# Reading an antibody interface with a DUF1722 protein

The starting design is an antibody Fv set against a mostly helical surface of a DUF1722 domain-containing protein from Bacillales. All structures and binding effects here are a prediction model's estimates, not measurements.

Target: MNERRLMEQLWSREKYRVMYHSQAHYDRIRETLKENPALSDIETLIGEAVRIPPTPGSVRNAVQHMWGYFKKEADDSEKQEYLRLVEGASSGTIREKELLQFLGELAVKYSAEYLLNSTILKQPPH

Starting design: VH: EVQLVQSGAEVKKPGESLKISCKGSGYTSTYYGIGWVRQMPGKGLEWMGIIYPPYSFARYSPSFQGQVTISADKSITTAYLQWSSLKASDTAMYYCARRDFNMGYDYWGQGTLVTVSS VL: DIVMTQTPLSSPVTLGQPASISCRSSQSVEDDHGFTFLSWLQQRPGQPPRLLIYDVSNRFSGVPDRFSGSGAGTDFTLKISRVEAEDVGVYYCMQTNRLPYTFGGGTKVEIK

Predicted complex (target, then binder):
Amino acid sequence: MNERRLMEQLWSREKYRVMYHSQAHYDRIRETLKENPALSDIETLIGEAVRIPPTPGSVRNAVQHMWGYFKKEADDSEKQEYLRLVEGASSGTIREKELLQFLGELAVKYSAEYLLNSTILKQPPH
Amino acid sequence: EVQLVQSGAEVKKPGESLKISCKGSGYTSTYYGIGWVRQMPGKGLEWMGIIYPPYSFARYSPSFQGQVTISADKSITTAYLQWSSLKASDTAMYYCARRDFNMGYDYWGQGTLVTVSS
Amino acid sequence: DIVMTQTPLSSPVTLGQPASISCRSSQSVEDDHGFTFLSWLQQRPGQPPRLLIYDVSNRFSGVPDRFSGSGAGTDFTLKISRVEAEDVGVYYCMQTNRLPYTFGGGTKVEIK
């Protein structure tokens, strides 16, 4: 397996986790991947990102991107539950872990393997 | 080391129930899927279904929907394959395997031979 | 369902000679992110299957470099550059892109 393919696999696992913590690092890693980086450069940037505490804005942004996989397939009750969980997480009345668990359940139901591969859903924070 | 250890061989009669197990070890994540695969004597591999142990439901091949139940106990990283009423045609080797994204099924259990005869 | 068609059904090979196995999928096994969910499994006599190649061409850990995978679109190939006695068994391609996941019919490699 060449180093470029290893980077692509790593990024596929971490991109939503990075976005969850920092849009700026997400953007920087995307730009860096267009240059011929070393695998260790990408690992370093991911490590920096995940040490940044997430904000309500970064959480909402990442969750909205993951929700995009389900917009067309989700039924009305799932759409309503998504909205309830997002509002609750924003207001602090619902733990972010519960919202991430819900997205993982949808990923299983709708066979979204890319999301099931994502570390943010495999090992949710908090 | 990642290992999938299956329960032992079974000899059963038609109409009996059976639940076989697949216990994963050597990896931390409970989010890896566990698939079940049938191999009838002298035949190829047939995908039966998959479960992700932290979640409450399984997905099935249409050929096996309603014929078996796939379940999991996430607390012990174990998946199960279950029949309520075995048929002679269920005689086969049954494998479990771990799903890891674009690797497909990367680690396989040793197999559980199920023999159903009168 | 994605149908996976393997050829040949049987491949008798002289020790030290190459073997080539073809797999054709009835539709794409590539996702929207450019990952190809095509793998090759080996099943030695009396043993469980084991992963050889994933994502068309990547060797799994511990797989000798005499095994190589290639392909594009819906046509994929597994090659064994020099067949050894331990390579006897049945080889399967498999797609894990769309439910239900499906195997090819298998190719038996044997020493003649």
């Amino acid at each position: 397996m060449n180093e470029r393919r290893l980077m692509e696999q790593l990024w596929s696992r971490e991109k939503y986790r990075v976005m969850y913590h920092s849009q700026a690092h997400y953007d920087r890693i995307r730009e860096t991947l267009k240059e011929n980086p070393a695998l260790s450069d990408i690992e370093t940037l991911i490590g920096e990102a995940v040490r940044i505490p997430p904000t309500p804005g970064s959480v909402r942004n990442a969750v909205q991107h993951m929700w995009g996989y389900f917009k067309k397939e989700a039924d009305d009750s799932e759409k309503q539950e998504y909205l309830r969980l997002v509002e609750g997480a924003s207001s602090g009345t619902i733990r972010e872990k519960e919202l991430l668990q819900f997205l993982g359940e949808l990923a299983v139901k709708y066979s979204a393997e890319y999301l099931l591969n994502s570390t943010i859903l495999k090992q949710p924070p908090h | 080391e990642v290992q999938l250890v299956q329960s032992g061989a079974e000899v059963k009669k038609p109409g009996e129930s059976l639940k076989i197990s697949c216990k994963g070890s050597g990896y931390t994540s409970t989010y890896y899927g566990i698939g079940w695969v049938r191999q009838m004597p002298g035949k190829g591999l047939e995908w039966m279904g998959i479960i992700y142990p932290p979640y409450s439901f399984a997905r099935y091949s249409p050929s096996f929907q309603g014929q078996v139940t796939i379940s999991a106990d996430k607390s012990i990283t174990t998946a199960y394959l279950q029949w309520s009423s075995l048929k002679a045609s269920d005689t086969a080797m049954y494998y479990c395997a771990r799903r890891d994204f674009n690797m497909g099924y990367d680690y396989w259990g040793q197999g559980t031979l199920v023999t159903v005869s009168s | 369902d994605i149908v996976m068609t393997q050829t040949p059904l049987s491949s008798p090979v002289t020790l030290g000679q190459p073997a080539s196995i073809s797999c054709r999928s009835s539709q794409s096994v590539e996702d929207d992110h450019g990952f190809t969910f095509l793998s090759w499994l080996q099943q030695r006599p009396g043993q469980p299957p084991r992963l050889l190649i994933y994502d068309v061409s990547n060797r799994f850990s511990g797989v000798p470099d005499r095994f190589s995978g290639s392909g594009a679109g819906t046509d994929f190939t597994l090659k064994i550059s020099r067949v050894e006695a331990e390579d006897v068994g049945v080889y399967y391609c498999m797609q894990t892109n769309r439910l239900p996941y499906t195997f090819g019919g298998g190719t038996k490699v044997e020493i003649k």

Numbering runs sequentially along each chain. Heavy-chain CDR-H2 lies against target residues Gly104 to Lys109, while CDR-H1 reaches target Lys122. Target Glu113 forms a salt bridge with heavy-chain Arg99 and hydrogen bonds with heavy-chain Tyr52 and light-chain Tyr101. The light chain also covers the target's Tyr114 and N-terminal helix. Each design modifies the incumbent, the best so far.

## Around the target's Lys109, Tyr114 and Lys122

What happens when heavy-chain Y31F in CDR-H1 is paired with light-chain H33N in CDR-L1?

Prediction: The modelled interaction gets much weaker, with no reliable placement of the antibody. Heavy-chain Tyr31 originally rests against target Leu121, Lys122 and Pro124, while light-chain His33 hydrogen-bonds to target Tyr69 and touches Tyr114. A hydroxyl and an imidazole ring disappear together, so neither replacement can be singled out.

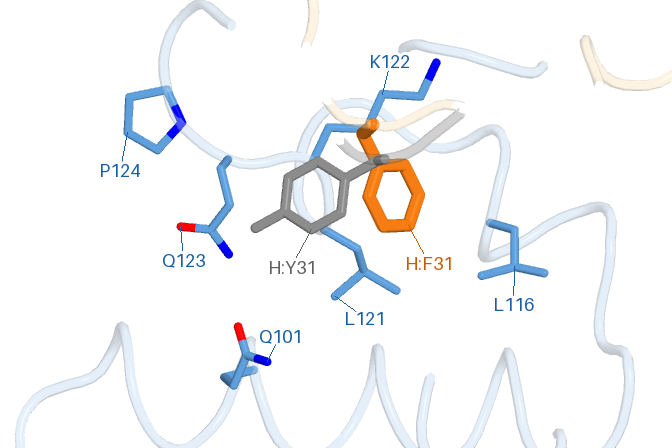
Heavy-chain Y31F is shown with the old side chain gray, the new one orange and target residues, including Leu121, Lys122 and Pro124, blue. These views use one predicted model apiece and draw its polar contacts as dashes; a bond that most other predictions lack is treated as absent in the text.

How does heavy-chain F101R in CDR-H3 fare?

Prediction: It brings a large predicted loss and an uncertain pose. Phe101 lies against target Glu113, Tyr114 and Asn117. Arginine might seem a partner for that glutamate, but heavy-chain Arg99 already pairs with it, and a flexible cation probably substitutes poorly for the ring.

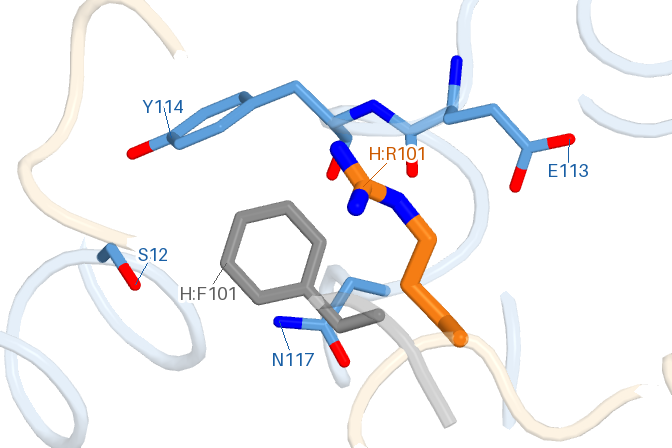
Heavy-chain F101R appears beside target Glu113, Tyr114 and Asn117.

What does reversing a CDR-H2 charge with heavy-chain R59E do?

Prediction: The design is predicted to bind far more weakly and cannot be placed with confidence. Arg59 donates a hydrogen bond to the backbone of target Lys109. Glutamate cannot do this, and a carbonyl oxygen may repel it.

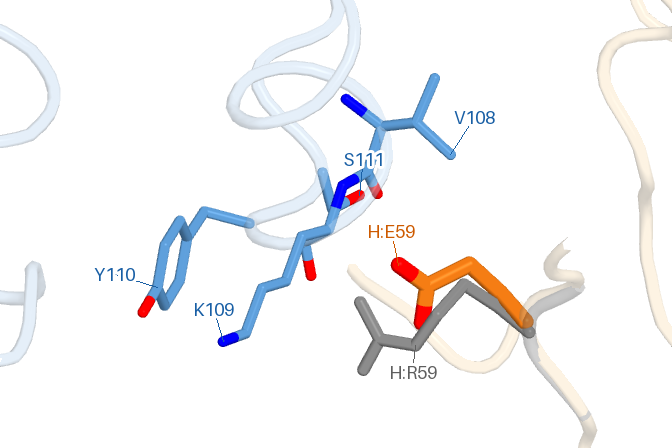
Heavy-chain R59E is laid onto the earlier design's pose near target Val108, Lys109 and Ser111.

What follows from light-chain F35S in CDR-L1?

Prediction: Modelled binding falls sharply, leaving the arrangement unresolved. Phe35 touches both Ser12 and Tyr114 of the target, and serine is probably too small to span their two helices.

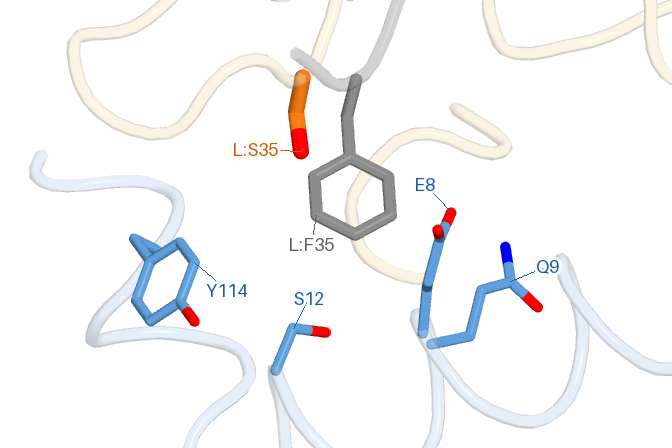
Light-chain F35S is drawn with target Glu8, Gln9, Ser12 and Tyr114.

And what of heavy-chain F57L in CDR-H2?

Prediction: A large predicted gain makes this the incumbent. Leucine sits against target Val108 and Lys109, just as phenylalanine does, so the contacts alone do not explain the difference. Its smaller, branched shape may fit the helix more comfortably.

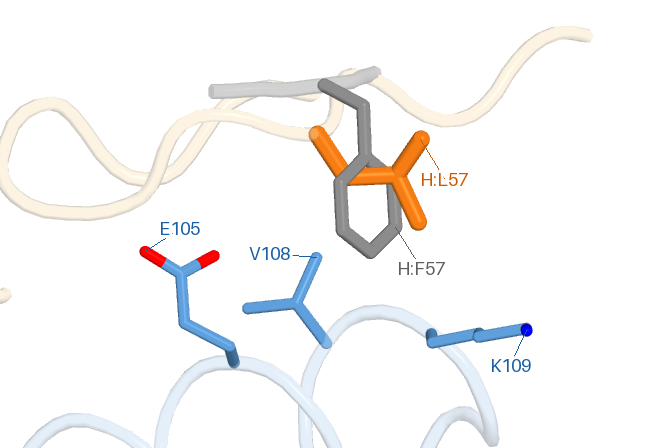
Heavy-chain F57L appears with target Glu105, Val108 and Lys109.

## The CDR-H1, CDR-L1 and CDR-H2 rings

With heavy-chain Leu57 carried forward, how does heavy-chain Y31Q compare?

Prediction: The modelled interaction gets weaker. Glutamine keeps tyrosine's contact with target Lys122 and adds a backbone hydrogen bond to it, while light-chain Asn58 gains contact with target Arg5. These additions do not explain the loss, though the ring's broad surface may be worth more.

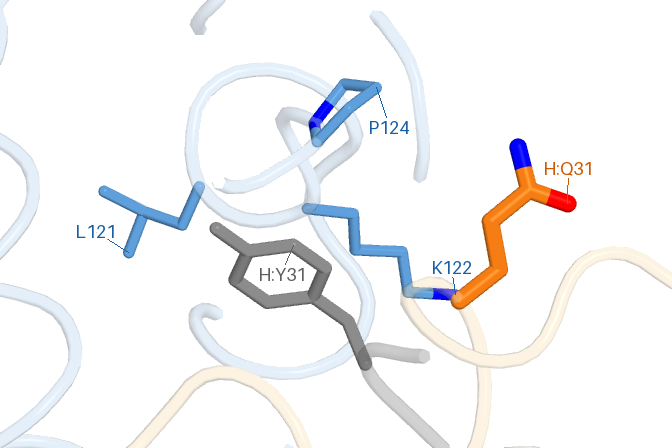
Heavy-chain Y31Q is shown near target Leu121, Lys122 and Pro124.

What does light-chain H33N do by itself?

Prediction: This design is predicted to bind more weakly than the incumbent. Asparagine still touches target Tyr114 but loses histidine's hydrogen bond to Tyr69, perhaps because its reach is shorter.

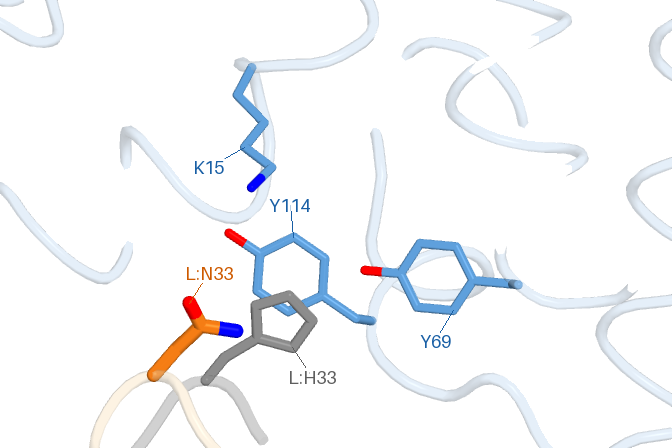
Light-chain H33N is drawn with target Lys15, Tyr69 and Tyr114.

How about a larger ring there, with light-chain H33Y?

Prediction: The predicted loss is large, and no dependable pose emerges. Tyrosine can both stack and hydrogen-bond, but it may be too long for histidine's place beside target Tyr69 and Tyr114.

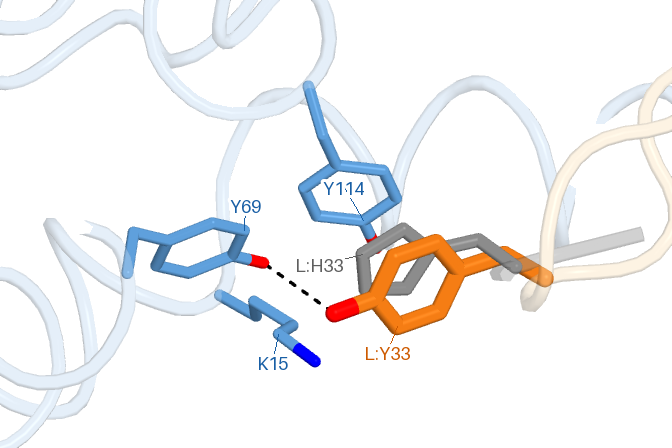
Light-chain H33Y appears beside target Lys15, Tyr69 and Tyr114.

What is the effect of heavy-chain Y55S in CDR-H2?

Prediction: The modelled interaction becomes much weaker and its geometry uncertain. Tyr55 covers target Gln101, Gly104, Glu105 and Val108. Glycine leaves a hollow on a helix face, which a ring can plausibly fill and serine cannot.

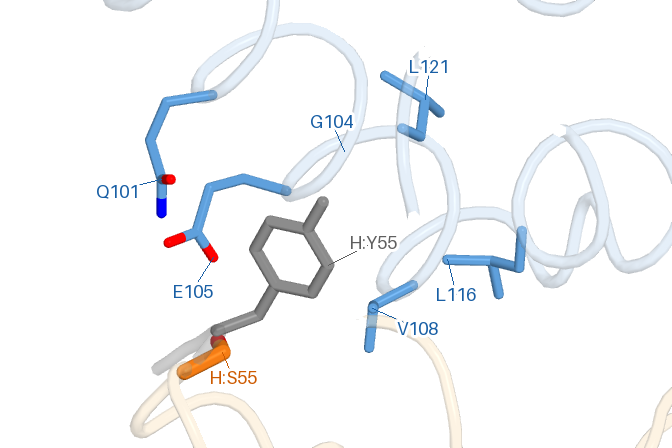
Heavy-chain Y55S is laid onto the earlier design's pose beside target Gln101, Gly104, Glu105 and Val108.

## Between the target's N-terminal helix and Glu113

Where does heavy-chain N102H in CDR-H3 lead?

Prediction: The design is predicted to bind more tightly and becomes the incumbent. Asparagine only grazes target Gln9, whereas histidine rests against it and hydrogen-bonds to Ser12, probably helped by its longer reach.

The surroundings shift too. Light-chain Gly34 gains a backbone hydrogen bond to target Arg5, and light-chain Phe35 and Tyr101 gain packing against target Glu8 and Glu113, respectively. Target Glu113 loses its hydrogen bond from heavy-chain Tyr52 and its packing with heavy-chain Arg99, though the salt bridge stays. Light-chain His33 loses its bond to target Tyr69.

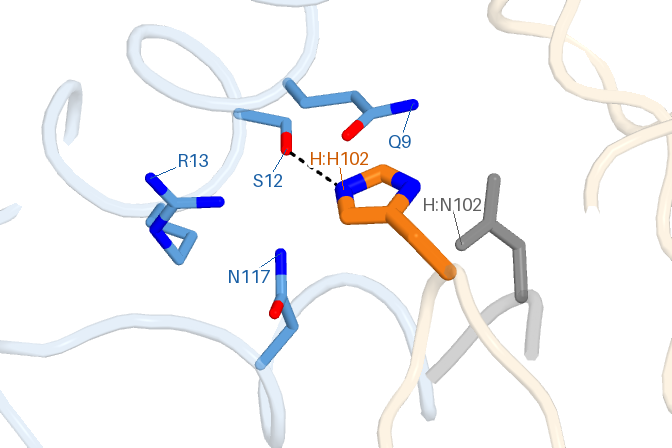
Heavy-chain N102H is shown with target Gln9, Ser12, Arg13 and Asn117.

What if heavy-chain R99W in CDR-H3 accompanies light-chain F35E?

Prediction: Predicted binding drops steeply. Tryptophan gives up the salt bridge and scarcely reaches target Glu113. Glutamate loses the ring's packing against target Glu8, Gln9 and Ser12, merely brushing Arg5 and Gln9. Either replacement could be responsible, and hydrogen bonds gained by heavy-chain Tyr52 and Arg59 do not compensate.

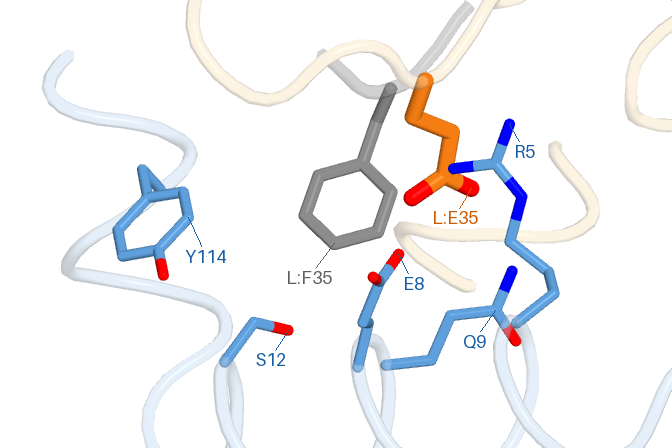
Light-chain F35E appears with target Arg5, Glu8, Gln9 and Ser12.

How do heavy-chain Y32A in CDR-H1 and heavy-chain F101L fare together?

Prediction: The pair gives a large predicted loss. Tyr32 only skims target Lys122, and alanine makes no lasting contact. Leu101 keeps phenylalanine's three target partners, although light-chain Tyr101 loses its packing against target Glu113. Leucine may fill the space less well, or Tyr32 may support its loop, but this design cannot separate the two.

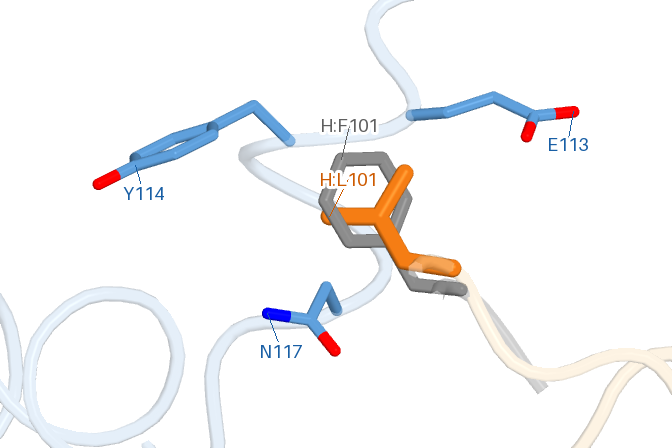
Heavy-chain F101L is drawn beside target Glu113, Tyr114 and Asn117.

What does a flexible, nonpolar side chain do in light-chain H33M?

Prediction: The modelled interaction gets much weaker. Methionine touches target Tyr114 as histidine does, while heavy-chain Arg59 trades packing against target Val108 for a hydrogen bond to Ser111. The incumbent already lacks the bond to target Tyr69, so histidine's compact, polar ring may be what all three replacements miss.

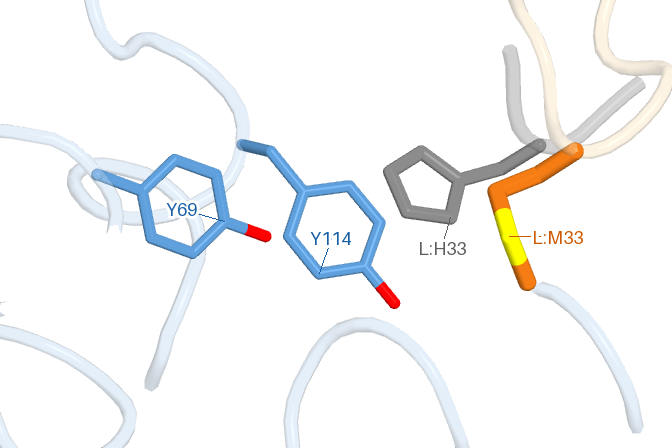
Light-chain H33M is shown with target Tyr69 and Tyr114.

What comes of lengthening an amide with light-chain N97Q in CDR-L3?

Prediction: Predicted binding is essentially unchanged, and the incumbent keeps Asn97. Both side chains make only glancing contact with target Glu113, so the extra methylene seems to add little.

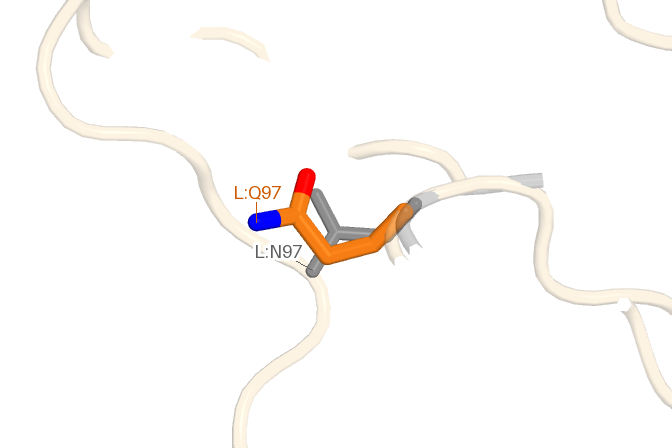
Light-chain N97Q is shown with no target residue close enough to draw.

## The CDR-H2 and CDR-L2 edges

What happens when heavy-chain P54L in CDR-H2 joins light-chain N58S in CDR-L2?

Prediction: The modelled interaction gets stronger, and both replacements are kept. Pro54's backbone hydrogen bond to target Gln101 gives way to faint leucine contacts with Gln101, Leu121 and Lys122. Light-chain Ser58 touches target Met1 as asparagine does.

Elsewhere, heavy-chain Ser56 loses its hydrogen bonds to target Glu105, heavy-chain Leu57 shifts from target Lys109 to Glu105, and light-chain Phe35 reaches target Arg5. Removing proline may let the loop resettle, but neither replacement is tested alone.

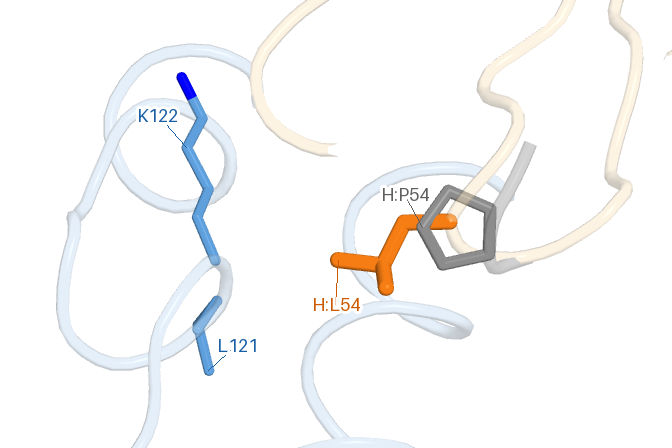
Heavy-chain P54L appears near target Leu121 and Lys122.

## The whole interface

The best design of the series carries heavy-chain P54L, F57L and N102H with light-chain N58S. It is predicted to bind far more tightly than the start, with a confidently modelled interface.

Final design: VH: EVQLVQSGAEVKKPGESLKISCKGSGYTSTYYGIGWVRQMPGKGLEWMGIIYPLYSLARYSPSFQGQVTISADKSITTAYLQWSSLKASDTAMYYCARRDFHMGYDYWGQGTLVTVSS VL: DIVMTQTPLSSPVTLGQPASISCRSSQSVEDDHGFTFLSWLQQRPGQPPRLLIYDVSSRFSGVPDRFSGSGAGTDFTLKISRVEAEDVGVYYCMQTNRLPYTFGGGTKVEIK

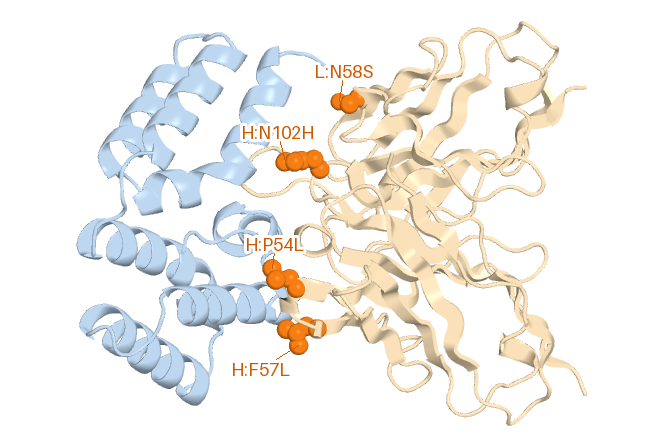
The final complex shows the target in pale blue and the binder in pale orange, with side chains that differ from the start as orange spheres.

The predictions favor aromatic rings at heavy-chain 55, over target Gly104, at heavy-chain 101, beside target Tyr114, and at light-chain 35, against the target's N-terminal helix. They prefer leucine to phenylalanine at heavy-chain 57, tyrosine to glutamine at heavy-chain 31, and histidine at both heavy-chain 102 and light-chain 33. Arginine suits heavy-chain 59, facing the target's backbone, and probably heavy-chain 99, facing target Glu113, though the latter is only changed in a pair.

They argue against shrinking contact rings to serine, placing a positive charge at heavy-chain 101 or reversing the charge at heavy-chain 59. On this surface, side-chain fit appears to matter more to predicted binding than simply adding hydrogen bonds.